Mutating a nanobody against a Sporomusa cupin

The target is a cupin domain-containing protein from Sporomusa: MSKCVKLDSLNWEQVRSGVCRKVVHGEGGTISLNKLAAGHEPKPHQHAHEQIAIILKGRTKFTVGNTVYELQENDIVVIPPNVVHFAEVIGDEDCYNLDVFVPRRGDYVETALGSEK

The starting nanobody, numbered sequentially along its chain, is: DVQLVESGGGLVHPGGSLRLSCAASGRTDSIFTMGWFRQAPGKDREFVAAIIVITGSTYYADSVQGRFTISRDNDKNSVYLQMNSLKPEDTAVYYCAADEPTDGDNGPDEYKYWGRGTQVTVSS

All structures and outcomes here are computed predictions, untested by experiment.

Round 1 makes P101L and D109L in the binder's CDR3. P101 rests against target P44 and V84, while D109 grazes target R16 and K43. Is binding tighter, looser or the same?

Result: Looser, by prediction, so the start remains the working design. No reliable pose emerges. Leucine may fit poorly where the compact proline sits, but either mutation could be responsible.

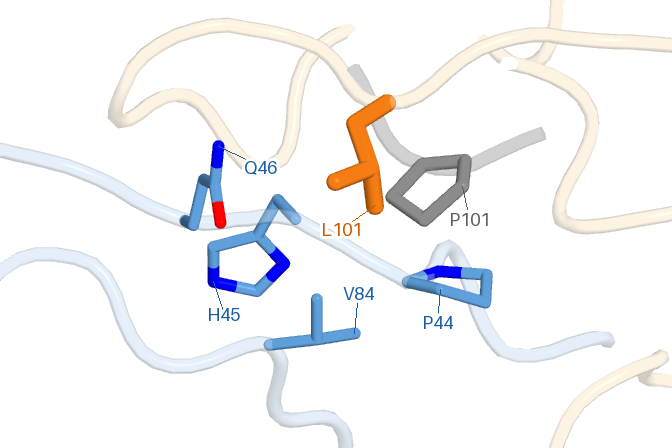
P101L beside target P44, H45, Q46 and V84, with the old side chain gray, the new one orange and target residues blue. Throughout, dashed lines are the polar contacts of just the one model drawn; only those that persist from model to model count as bonds in the text.

Round 2 pairs T33S in CDR1 with N106S in CDR3. T33 brushes target E41 and P44, and N106 brushes target R21 and D107. Would binding suffer?

Result: Yes, predicted binding suffers badly, and the binder has no convincing placement. Such faint contacts do not explain so large a loss.

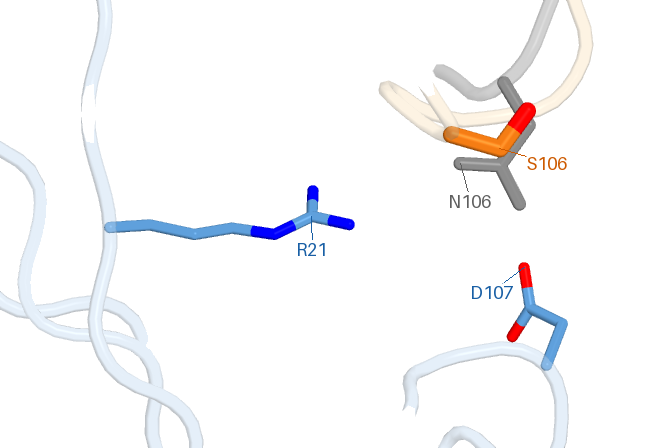
N106S near target R21 and D107.

Round 3 tries Y59N in CDR2 and E110I in CDR3. Y59 lies along target G39, H40, E41 and P42 and hydrogen-bonds to target E88. E110 hardly reaches target K43. Would this variant beat the working design?

Result: Probably not; it is expected to fall far short. Its pose is uncertain, but asparagine is probably too short to cover that loop and also reach E88.

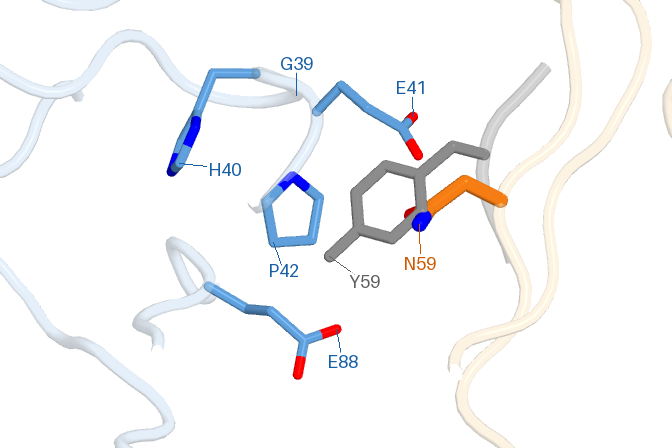
Y59N with target G39 through P42 and E88.

Round 4 brings D99P and D103G to CDR3. D99 forms a salt bridge with target K43, and D103 skims target Q46. How does the interaction change?

Result: The modelled interaction is greatly diminished, with no dependable pose. Proline cannot pair with lysine's charge, and both mutations may disturb the loop's shape.

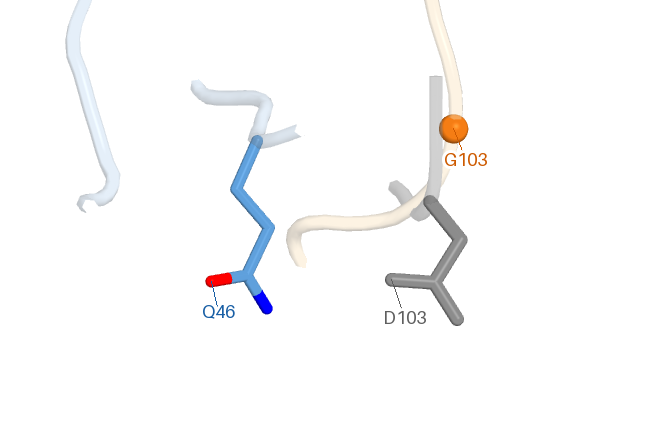
D103G next to target Q46.

Round 5 repeats D99P, at the salt bridge to target K43, now with D103T beside target Q46. What is the verdict on binding?

Result: Far looser in the prediction, again without a settled pose. The shared D99P is the natural suspect, although it is never tried alone.

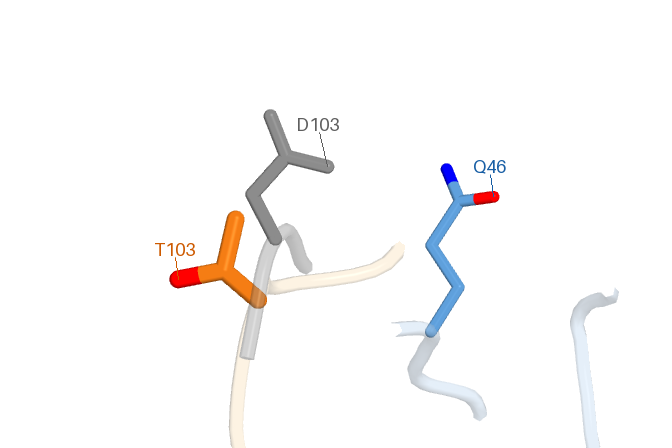
D103T next to target Q46.

Round 6 combines F32Y in CDR1 with D109S in CDR3. F32 leans on target P44 and V84, and D109 lightly meets target R16 and K43. Would these mutations hurt binding?

Result: No, predicted binding improves, and both enter the working design. Y32 keeps the old contacts and adds target F86, while S109 grazes target K43. Binder G104 and N106 gain backbone hydrogen bonds to target R105 and R16, respectively, and N106 takes over contact with target H45 from binder D105. D105 loses its salt bridge to target R105 but escapes the like charge of target D107. Wider packing and a resettled CDR3 may both help.

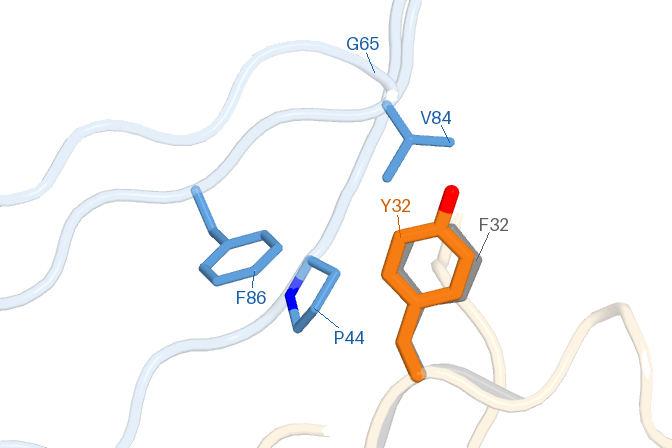
F32Y among target P44, G65, V84 and F86.

Round 7 replaces two CDR3 prolines through P101I and P108Y. P101 sits on target P44 and V84, and P108 on target R16. Would the variant outdo the working design?

Result: Probably not; computed binding is far weaker, and the pose is unresolved. The larger side chains may fit poorly or reshape the loop.

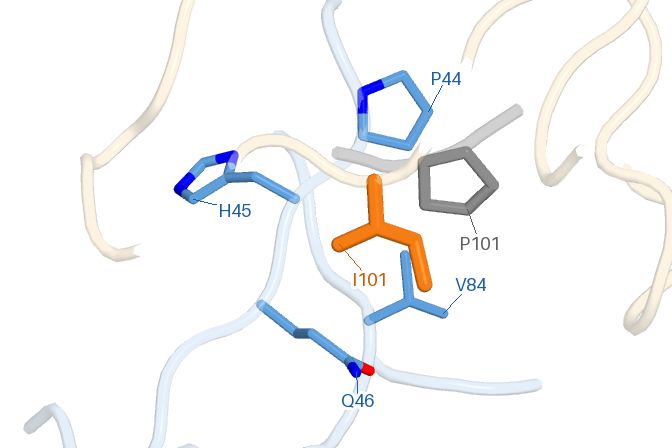
P101I beside target P44, H45, Q46 and V84.

Round 8 makes G104Q and Y111E in CDR3. The G104 backbone hydrogen-bonds to target Q46 and R105, and Y111 hydrogen-bonds to target E41. What happens to the interaction?

Result: It is predicted to weaken. Q104 loses both bonds and only brushes its surroundings, including target R21 and R105, while E111 has no lasting contact. Some CDR2 packing is lost too, despite new packing on target P44 and H45. Glycine probably permits the close backbone approach, and glutamate may be repelled by target E41.

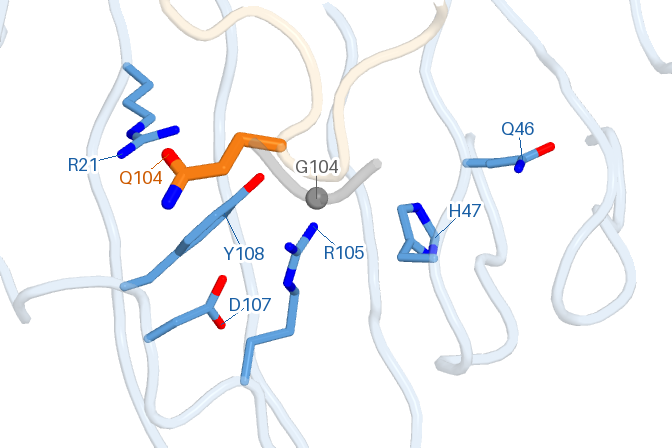
G104Q among target R21, Q46, H47, R105, D107 and Y108.

Round 9 introduces T55I, Y59V, P101N and S109R. In CDR2, T55 packs against target K61, F86 and E88, Y59 covers target G39 through P42, and both hydrogen-bond to E88. In CDR3, P101 meets target P44 and V84, and S109 skims target K43. Tighter, looser or unchanged?

Result: Much looser, as modelled, with no trustworthy pose. Removing two hydroxyls that bond to E88 is a plausible cause, though four mutations cannot be disentangled.

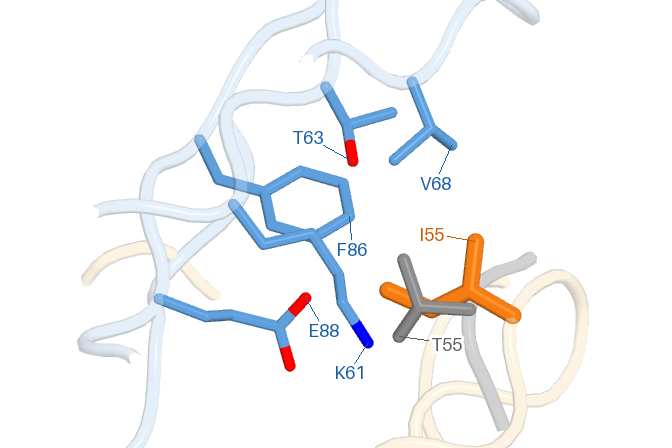
T55I, overlaid on the earlier design's pose, with target K61, F86 and E88.

Round 10 tests Y32D and Y59D. Y32 contacts target P44, V84 and F86, while Y59 spans target G39 through P42 and bonds to E88. Does binding suffer?

Result: Yes, severely, according to the prediction, and no clear pose is found. Aspartate lacks the broad ring surface, and at position 59 it would probably face repulsion from target E41 and E88.

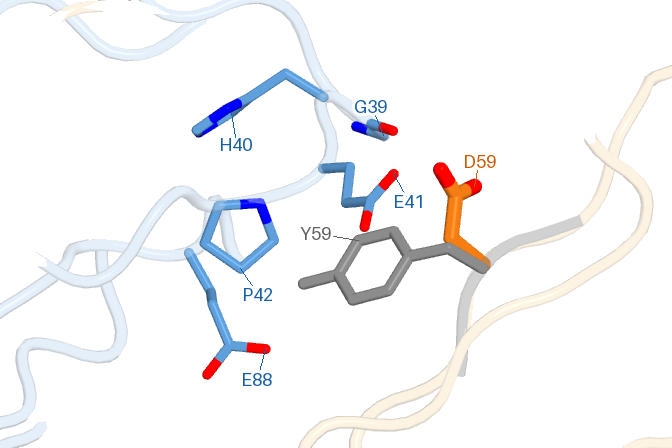
Y59D, overlaid on the earlier design's pose, with target G39 through P42 and E88.

Round 11 puts E100P and N106G into CDR3. E100 has no consistent target contact. N106 rests on target H45 and makes a backbone hydrogen bond to target R16. Would this overtake the working design?

Result: Probably not; its predicted binding lags far behind. P100 still makes no stable contact, and G106 keeps the R16 bond but leaves H45. These modest changes hardly explain the drop, so proline may be straining the loop.

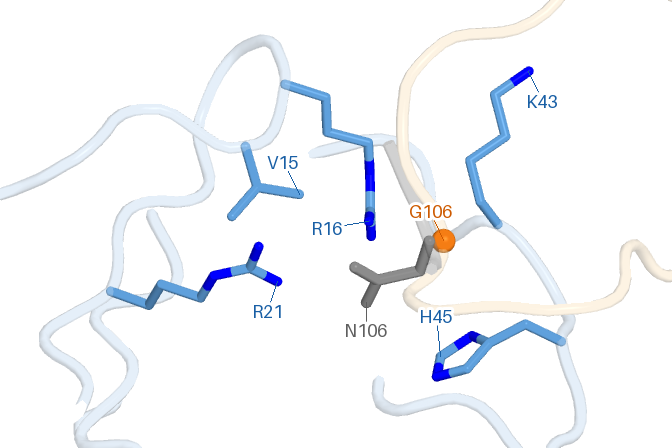
N106G near target V15, R16, R21, K43 and H45.

Round 12 couples N106G with D103E. N106 contacts target R16 and H45 as before, and D103 hydrogen-bonds to target Q46. How is the interaction altered?

Result: The computed interaction is enhanced, and both mutations carry forward. G106 retains the R16 bond, while E103 only grazes target Q46 and H47, so the contacts do not explain the gain. Since N106G is tolerated here, E100P becomes the likelier culprit in round 11.

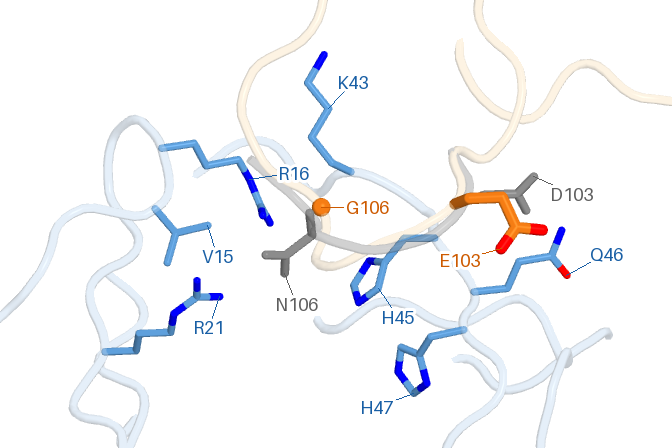
N106G and D103E with target R16, H45, Q46 and H47.

Round 13 makes D29S and Y32M in CDR1, with P101A and P108W in CDR3. D29 has no regular target partner. Y32 and P101 share target P44 and V84, Y32 also reaches target F86, and P108 now just brushes target V15 and R16. Does binding tighten, loosen or hold?

Result: It is predicted to tighten, and all four join the working design. S29 stays free, M32 keeps only P44, A101 keeps P44 and V84, and W108 touches as lightly as proline did. No added contact accounts for the improvement. Alanine may suit position 101 because it is small, unlike the leucine, isoleucine and asparagine tried there.

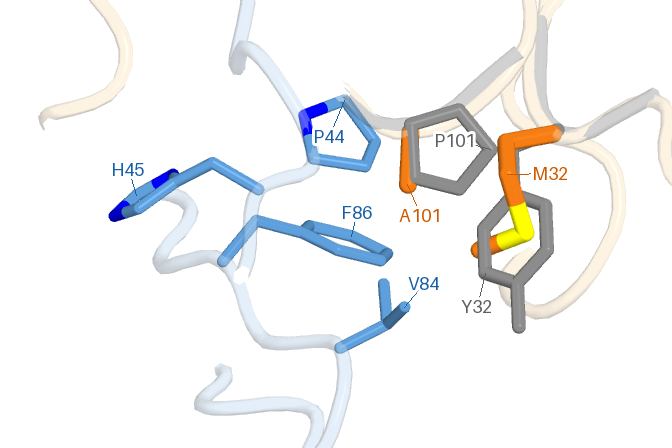
P101A and Y32M beside target P44, H45, V84 and F86.

Round 14 tries T55I and S57H in CDR2. T55 nestles among target K61, V68, F86 and E88, and both T55 and S57 hydrogen-bond to E88. Would binding be harmed?

Result: Yes, expected binding drops sharply, and the placement becomes uncertain. Two small hydroxyl side chains give way to bulkier ones, probably breaking up the bonding around E88.

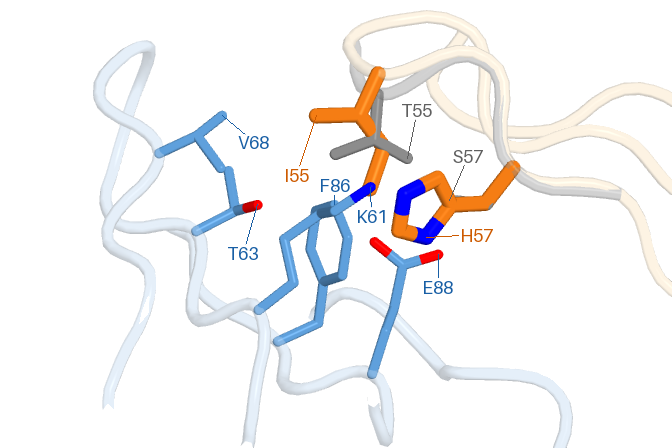
T55I and S57H, overlaid on the earlier design's pose, with target K61, V68, F86 and E88.

Round 15 combines T55Y and D99Y. T55 bonds to target E88 beside F86, and D99 pairs with target K43. Would two tyrosines beat the working design?

Result: Probably not; they fall far short in the prediction and yield no reliable pose. Tyrosine may be too large at 55, and at 99 it cannot supply the negative charge.

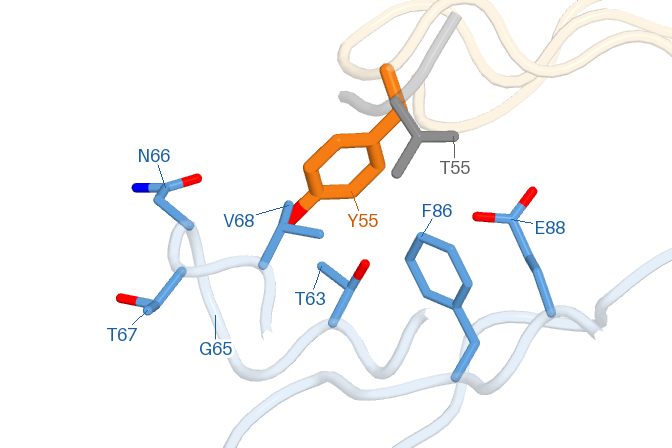
T55Y among target T63, N66, V68, F86 and E88.

Round 16 makes A50S and T55D in CDR2. A50 scarcely meets target E41, while T55 touches target K61, V68 and F86 and bonds to E88. What does this do to the interaction?

Result: The predicted interaction is greatly diminished. S50 gains a hydrogen bond to E41, D55 forms a salt bridge with K61, and binder I54 now contacts F86. Yet D55 loses threonine's packing and hydrogen bond and sets a negative charge beside E88, which probably outweighs those gains.

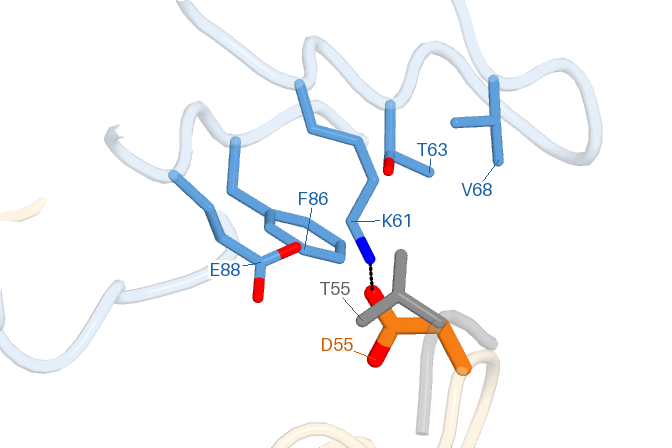
T55D among target K61, T63, V68, F86 and E88.

The best design comes from round 13 and is predicted to bind far better than the start, with a confidently modelled interface. It carries D29S, F32M, P101A, D103E, N106G, P108W and D109S.

Its sequence is: DVQLVESGGGLVHPGGSLRLSCAASGRTSSIMTMGWFRQAPGKDREFVAAIIVITGSTYYADSVQGRFTISRDNDKNSVYLQMNSLKPEDTAVYYCAADEATEGDGGWSEYKYWGRGTQVTVSS

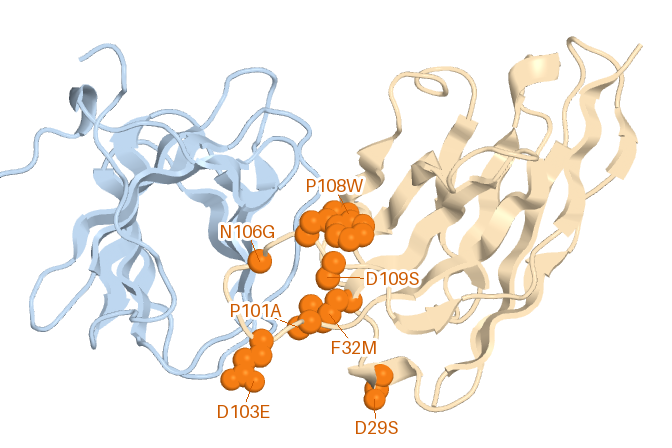
The final complex, with the target pale blue, the binder pale orange and side chains that differ from the start as orange spheres.

What does this target want from a binder? In CDR2, the predictions favor hydroxyls around target E88: small ones at binder T55 and S57, and an aromatic one at Y59, whose ring covers target G39 through P42. Binder I52 adds nonpolar packing on target P42 and F86. Against target P44, they favor a side chain with ample nonpolar surface at binder position 32 and a compact one at 101.

In CDR3, they favor acidic D99 and D105 facing target K43 and R21, and Y111 bonding to target E41. Backbone matters too: binder T102 and G104 pair with the target backbone at P44 and Q46, and G106 bonds to target R16.

The predictions disfavor acids beside target E41 or E88, bulk at binder positions 55, 57 and 101, glutamine in place of G104, and proline at 99 or 100. Because every round changes several residues, each preference remains an inference.